Fitting a minibinder to a DinB family protein

This site asks a binder to cope with two kinds of chemistry at once. Nonpolar side chains sit among charged ones on a surface of helices and loops, and covering the greasy parts risks taking water away from the charges. The target is a DinB family protein from an Armatimonadota bacterium, possibly a single domain of it, and the binder has 82 residues. All structures and binding effects here are model predictions, so experiments could tell a different story.

Target sequence: MPMHADLEPHWLQAESLKADLLARVTSMPEDVRRTPPKSGEWSPLQVLSHLLVAERFVTGFASAKSDSKERRANPVVIGLLCRVLRAGIPLPAPEVMAPGLTPVSLETLAADWNQEREKLRNTLAQHSPDEPFGLHPIFGVVTTRQTAGMLAAHMVYHVKRFPKAAR

Starting binder: SKKEEKALAMALLAKVVSKLESYFLYSNLSKEEKKEKIAEVKKVLKEVEEEQKKYPDNEQIKSILRFGKIMLKKMEEDLAES

Predicted structure:
């Protein structure tokens, strides 16, 4: 099913950046893939694991949108968030990936992420851009357009902040 | 104060997300592992519920609880299909 034209630039960007990150980590020695470049930072595999889990959350809360009693997300707030993310400005956020979690292999991550992206593509393609898509736990009910934009902006954020010493 | 409530909400979010990550990162959890992780999420959500009672008008804590409950329901459905 073709992606709606309004979503396609966001989707193509997210796919291009996924391929970029996978290529960068593929080029790394195994020990580099698993090593945080500094204390308090995520290793390359931890960043990829975070991105996979975040996309699994998106797919998960899409099925919850049927409870339409929830308020719509403020489009100004979402727009500002996406601009901040795309600029790569560090956000004060909790450490969502526990440092103690053992990341899976790059091969497993890539396979799981490909499967998740196919699921997400199919789900996004079933909705029009301005239709309610899912219930975001912080921002409320988000549209399909907002979800695709947030996906792309979140990818840009992590690509810009990706460990440079791992080159 | 509002700064203290924001810090509390961020700490609660971190706890919830950490437990959810331990479930959602892995594609091949056993039935027993799924039960253990569900129990851990339930414990954290009970903690969030207690904090919500102290701050009933805090929208961030409400949203964190709602998010956690949605994801817990997904975990329970996944276990039932196992």

The binder meets the target with helix 1, the loop after it, and helix 3. Each mutant is built on the current lead, meaning the best design so far, and compared with it.

The predicted affinity of the V17A mutant comes out far behind the current lead, which for now is the starting binder. V17, in helix 1, only grazes target F57 and V96, and with alanine the binder has no reliable placement. Such light contacts don't explain the drop, though valine may help support the binder's own structure.

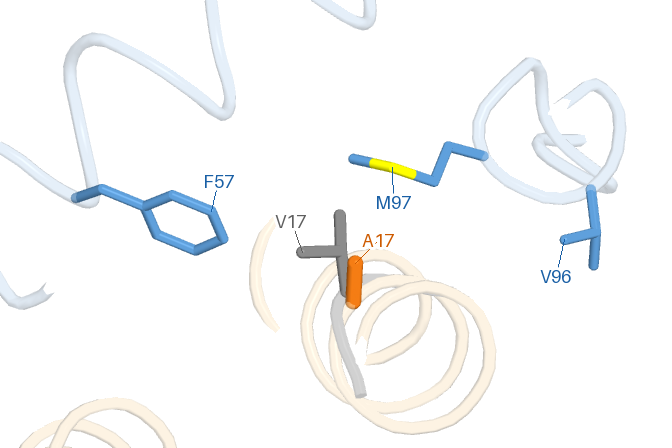
V17A near target F57, V96 and M97, with the old side chain in gray, the new one in orange and target residues in blue. Dashes in these pictures mark polar contacts in a single prediction; the text follows the consensus of the predictions, so the two can differ.

F24E vs. the current lead: predicted to be much weaker. F24, late in helix 1, rests against target F57 and hydrogen bonds through its backbone to target R56. The glutamate mutant cannot be docked with confidence. A carboxylate might look attractive beside an arginine, but it probably makes a poor replacement for a ring covering another ring.

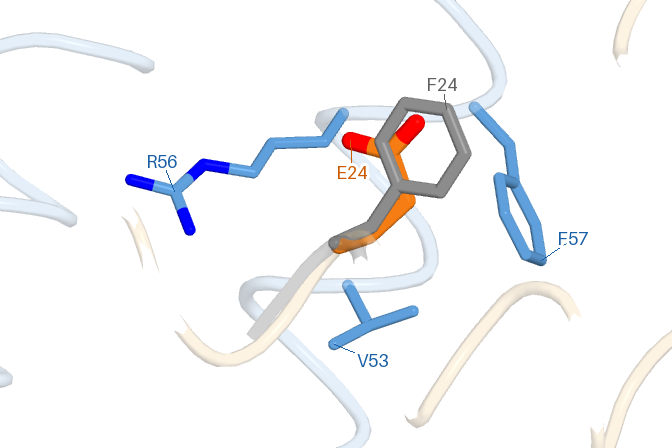
F24E beside target V53, R56 and F57.

It seems from the modelling that F67S binds far less strongly than the current lead. F67 reaches from helix 3 to target F57 and P137, linking a helix and a loop of the target. With serine, the binding arrangement becomes uncertain, likely because a small polar group leaves that nonpolar space unfilled.

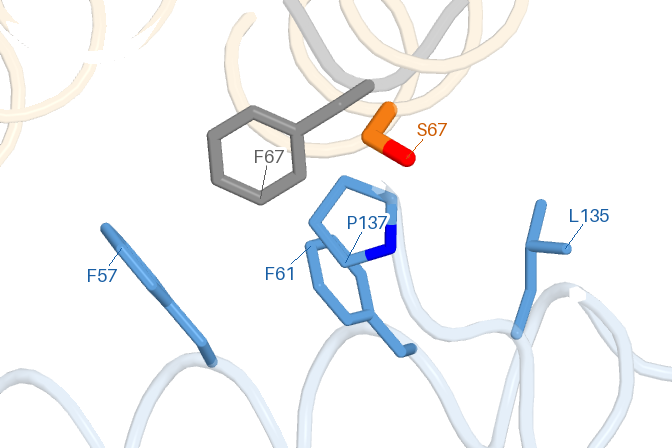
F67S with target F57, F61, L135 and P137.

Swap in R66K and the binder ends up much weaker in the prediction. R66, in helix 3, lies against target E70 and forms a salt bridge with it, while the lysine mutant finds no dependable pose. The charge is unchanged, so arginine's broad, flat guanidinium group and its extra hydrogen bond donors may be what matter.

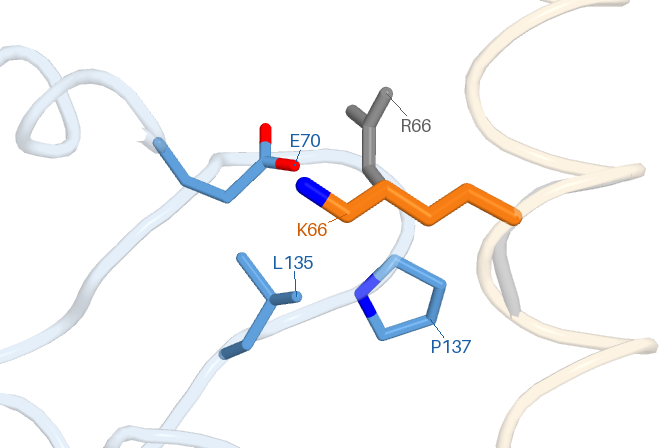
R66K, laid onto the earlier design's pose, near target E70, L135 and P137.

For M71L, the computed affinity falls far behind the current lead. M71 is another helix 3 residue touching target F57, and leucine leaves the complex poorly defined. Both side chains are hydrophobic, which suggests that the fit depends on methionine's slim, flexible shape.

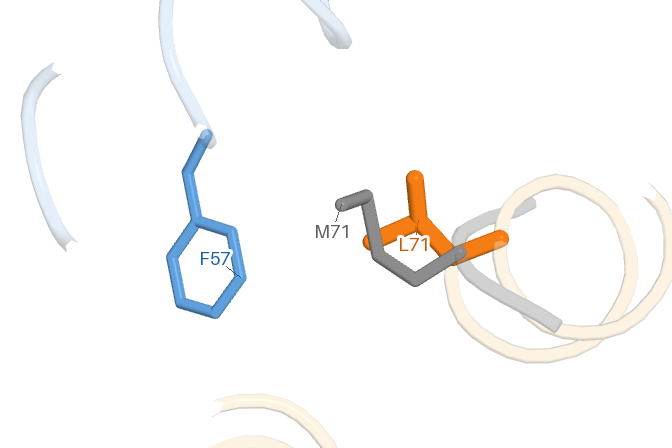
M71L next to target F57.

M10K with L25A vs. the current lead: predicted to be stronger. Both substitutions are in helix 1. M10 brushes target P92, A93 and P94, whereas lysine brushes only A93. L25 lies against target S49 and V53 with a backbone hydrogen bond to R56, and alanine trades these for contact with target L101.

Elsewhere, binder L13 moves from target P94 to P137, V17 gains target M97, and K74 gains target G60, while binder S63 loses its hydrogen bond to the target P137 backbone. The smaller residue at 25 may let the binder settle differently, but neither substitution is tested alone, so the credit is shared. Both carry forward in the new lead.

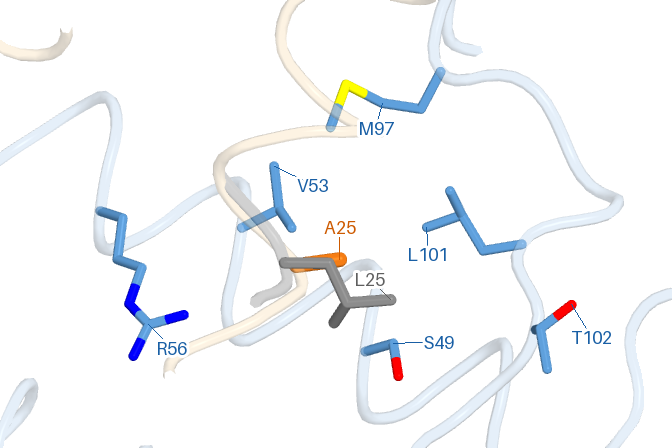
L25A with target S49, V53, R56, M97, L101 and T102.

The Y26Q mutant appears, by prediction, to bind far less strongly than the current lead. Y26, in the loop after helix 1, contacts target V104 and hydrogen bonds to the backbone of target T102. Glutamine keeps neither interaction and just skims target R56. Polarity alone apparently cannot replace the tyrosine.

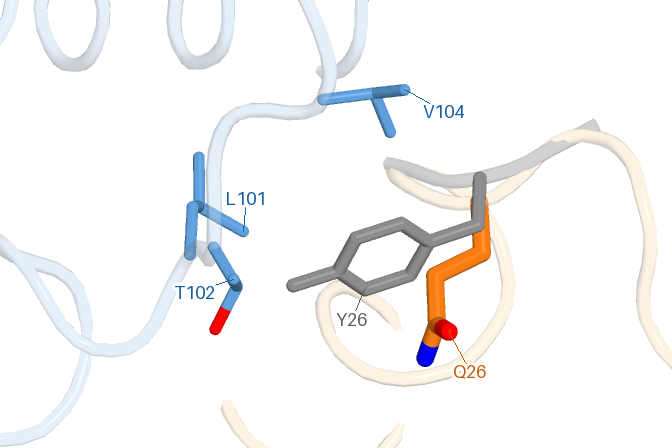
Y26Q near target L101, T102 and V104.

Put in Y26I and the modelled binder ends up much weaker too. Isoleucine touches target L101 but gives up the interactions with T102 and V104. Since neither a polar nor an aliphatic replacement serves, the reach and flat surface of the ring are probably important.

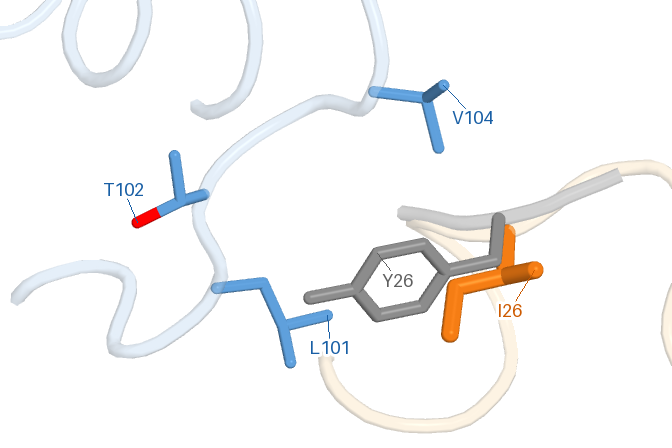
Y26I near target L101, T102 and V104.

Set against the current lead, A25V comes out far behind in predicted affinity. The alanine sits against target L101, and valine leaves no trustworthy pose. Branching close to the backbone could crowd this spot, and valine is also less comfortable in a helix.

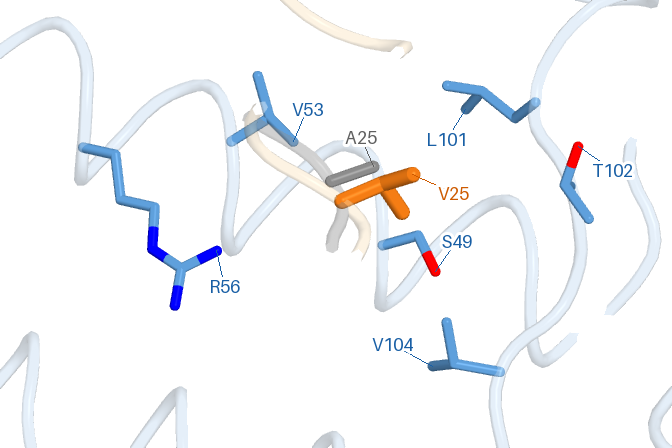
A25V among target S49, V53, R56, L101, T102 and V104.

Y26Q with R66S vs. the current lead: much weaker, as computed. In this lead, binder Y26 engages target T102 and V104, and binder R66 leans on target L135. With both replaced, the binder's position is unresolved. Y26Q is already costly alone, so this says little about serine at 66.

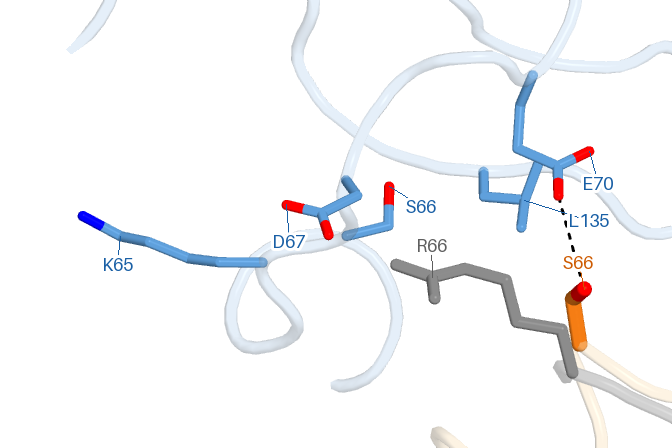
R66S near target D67, E70 and L135.

It seems that S63T binds more strongly than the current lead in the model. Binder S63, in helix 3, touches target P137. Threonine keeps that contact and adds target L135, although binder V17 loses target M97. The extra methyl group plausibly covers more of this nonpolar patch while the hydroxyl is retained. S63T joins the lead.

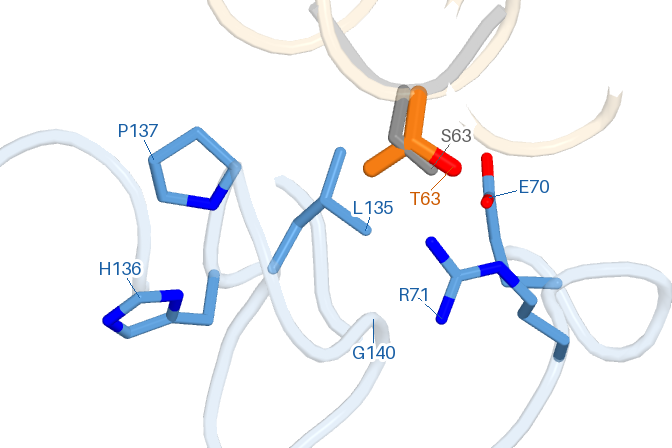
S63T with target E70, L135, H136 and P137.

Swap F24E into this lead and the result is a much weaker predicted binder. F24 now lies against both R56 and F57 of the target and still makes its backbone hydrogen bond to R56. Glutamate again gives no convincing complex, so the apparent need for a nonpolar ring persists in the new background.

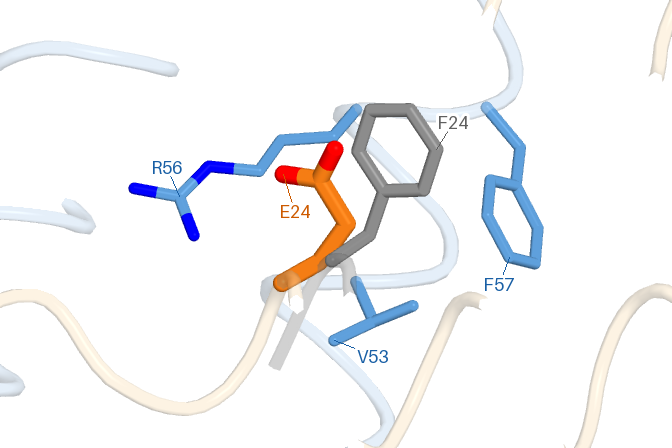
F24E in the S63T background, beside target V53, R56 and F57.

The expected affinity of A25F lands far behind the current lead. Where alanine touches just target L101, phenylalanine also reaches S49, L52, V53 and V104, and its backbone hydrogen bonds to R56. A longer contact list need not mean a better fit. Together with the valine result, this suggests that extra bulk here disturbs how the rest of the binder sits.

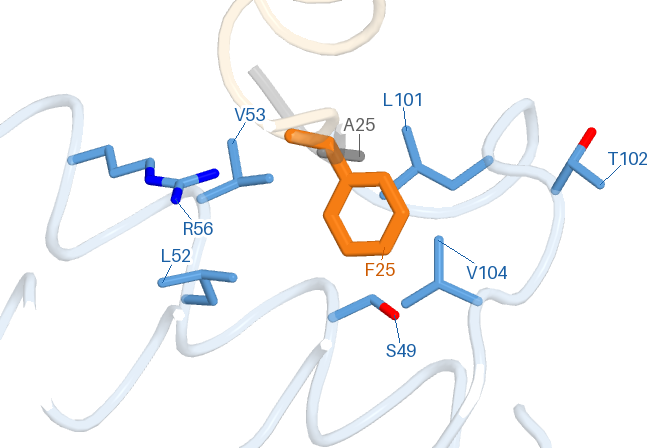
A25F among target S49, L52, V53, R56, L101 and V104.

Y26Q vs. the current lead, which now has T63: predicted to be weaker. Tyrosine contacts target L101 and V104 and hydrogen bonds to the T102 backbone, while glutamine makes only glancing contact with R56. The penalty is milder than before, but losing the ring's coverage of that patch remains the likely cause.

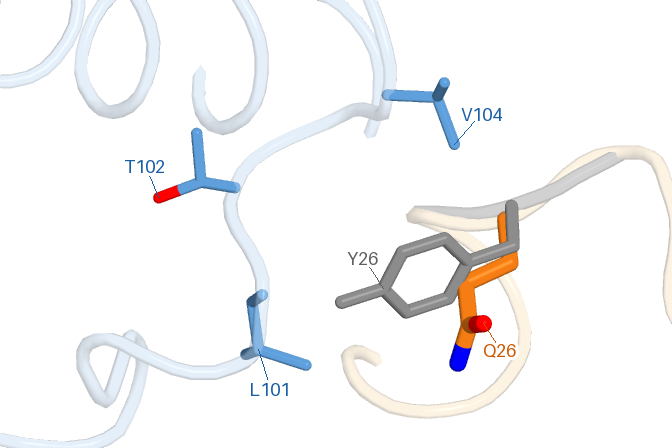
Y26Q in the S63T background, near target L101, T102 and V104.

The K34I mutant looks, in the prediction, to bind more strongly than the current lead. Position 34 is in helix 2, and neither side chain has lasting contact with the target. Elsewhere, binder Y26 gains a backbone hydrogen bond to target R56, T63 gains contact with target I138, and R66 gains a hydrogen bond to the target P137 backbone. Binder L13 lets go of target P137 and I138, and Y26 loses its bond to T102, so that bond seems dispensable.

The effect is presumably indirect, perhaps through firmer packing inside the binder, but the contacts don't establish a cause. K34I is kept in the lead.

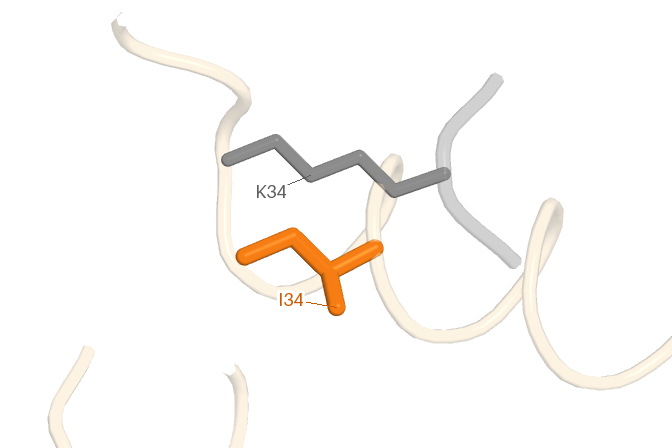
K34I, with no target residue close enough to be drawn.

Bring in M71V and K73R together and the binder ends up far weaker in the model. In helix 3, M71 now fits against target F57, G60 and F61, and K73 forms a salt bridge with target D67. The double mutant has no well-supported pose. Valine's short, branched shape is a reasonable suspect given the leucine result, but the two effects cannot be separated.

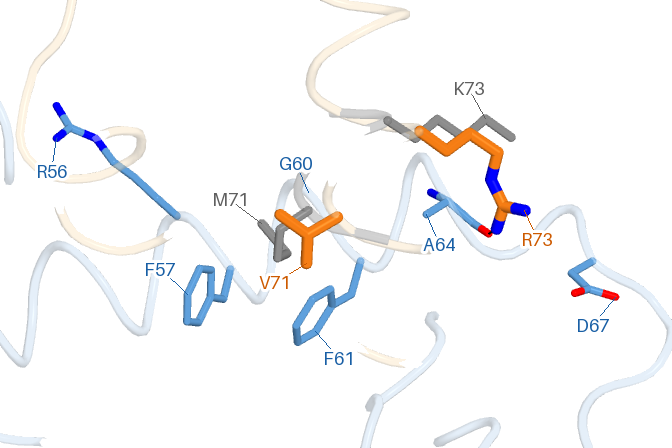
M71V and K73R with target F57, G60, F61, A64 and D67.

The S27R mutant's predicted affinity trails the current lead by a wide margin. S27, in the loop, hydrogen bonds to target R56 and D112. Arginine lies against target D112 and Q115 and hydrogen bonds to Q115, but both original bonds are gone. A small hydroxyl can link oppositely charged neighbors, whereas arginine probably overshoots and brings unwelcome positive charge near R56.

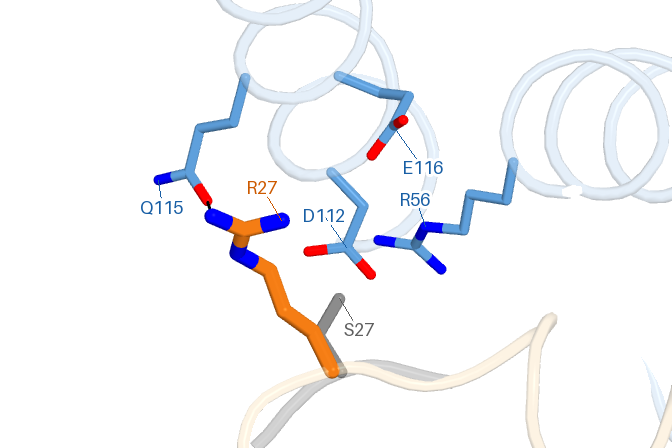
S27R with target R56, D112, Q115 and E116.

M71W vs. the current lead: expected to be much weaker. Methionine's fit against target F57, G60 and F61 gives way to a complex that cannot be placed reliably. A rigid indole is likely too large here, in keeping with a space that favors a narrow, flexible chain.

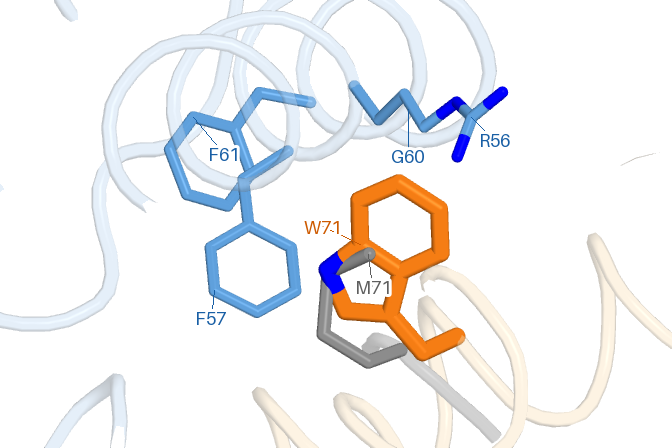
M71W with target R56, F57, G60 and F61.

The best design overall carries M10K, L25A, K34I and S63T. It is predicted to bind far better than the starting binder, and its interface is modelled with confidence.

Final binder: SKKEEKALAKALLAKVVSKLESYFAYSNLSKEEIKEKIAEVKKVLKEVEEEQKKYPDNEQIKTILRFGKIMLKKMEEDLAES

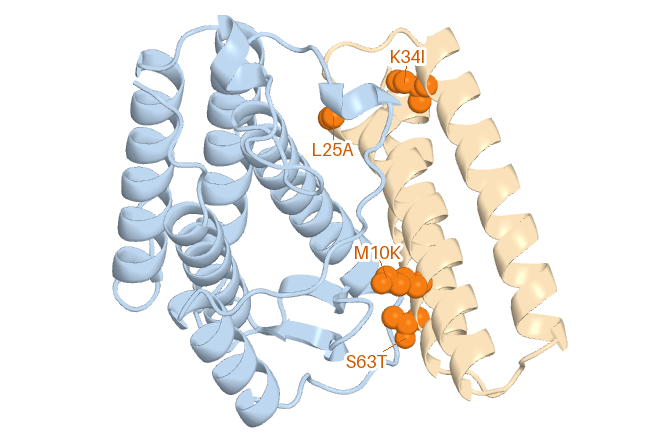
The whole final complex, with the target in pale blue, the binder in pale orange and side chains that differ from the start as orange spheres.

For this target, the predictions favor a closely fitted nonpolar center around target F57 and F61, supplied by binder L20, F24, F67, I70 and M71. Keep aromatic rings at 24 and 67 and a slender methionine at 71. In the binder's loop, they favor tyrosine at 26 against target V104 and a small serine at 27 between target R56 and D112. On helix 3, threonine at 63 suits the target's P137 and I138 loop, and arginine at 66 pairs with target E70 and the P137 backbone. Binder K73 and E77 add polar contacts to target D67 and S63, though neither is tested alone.

The predictions also favor valine at 17, alanine at 25 and isoleucine at 34, even though these make little or no direct contact in the final complex. They argue against polar replacements for the aromatic residues, added bulk at 25 or 27, and branched or large side chains at 71. Be wary of conservative-looking substitutions as well, since R66K and M71L both carry large predicted penalties.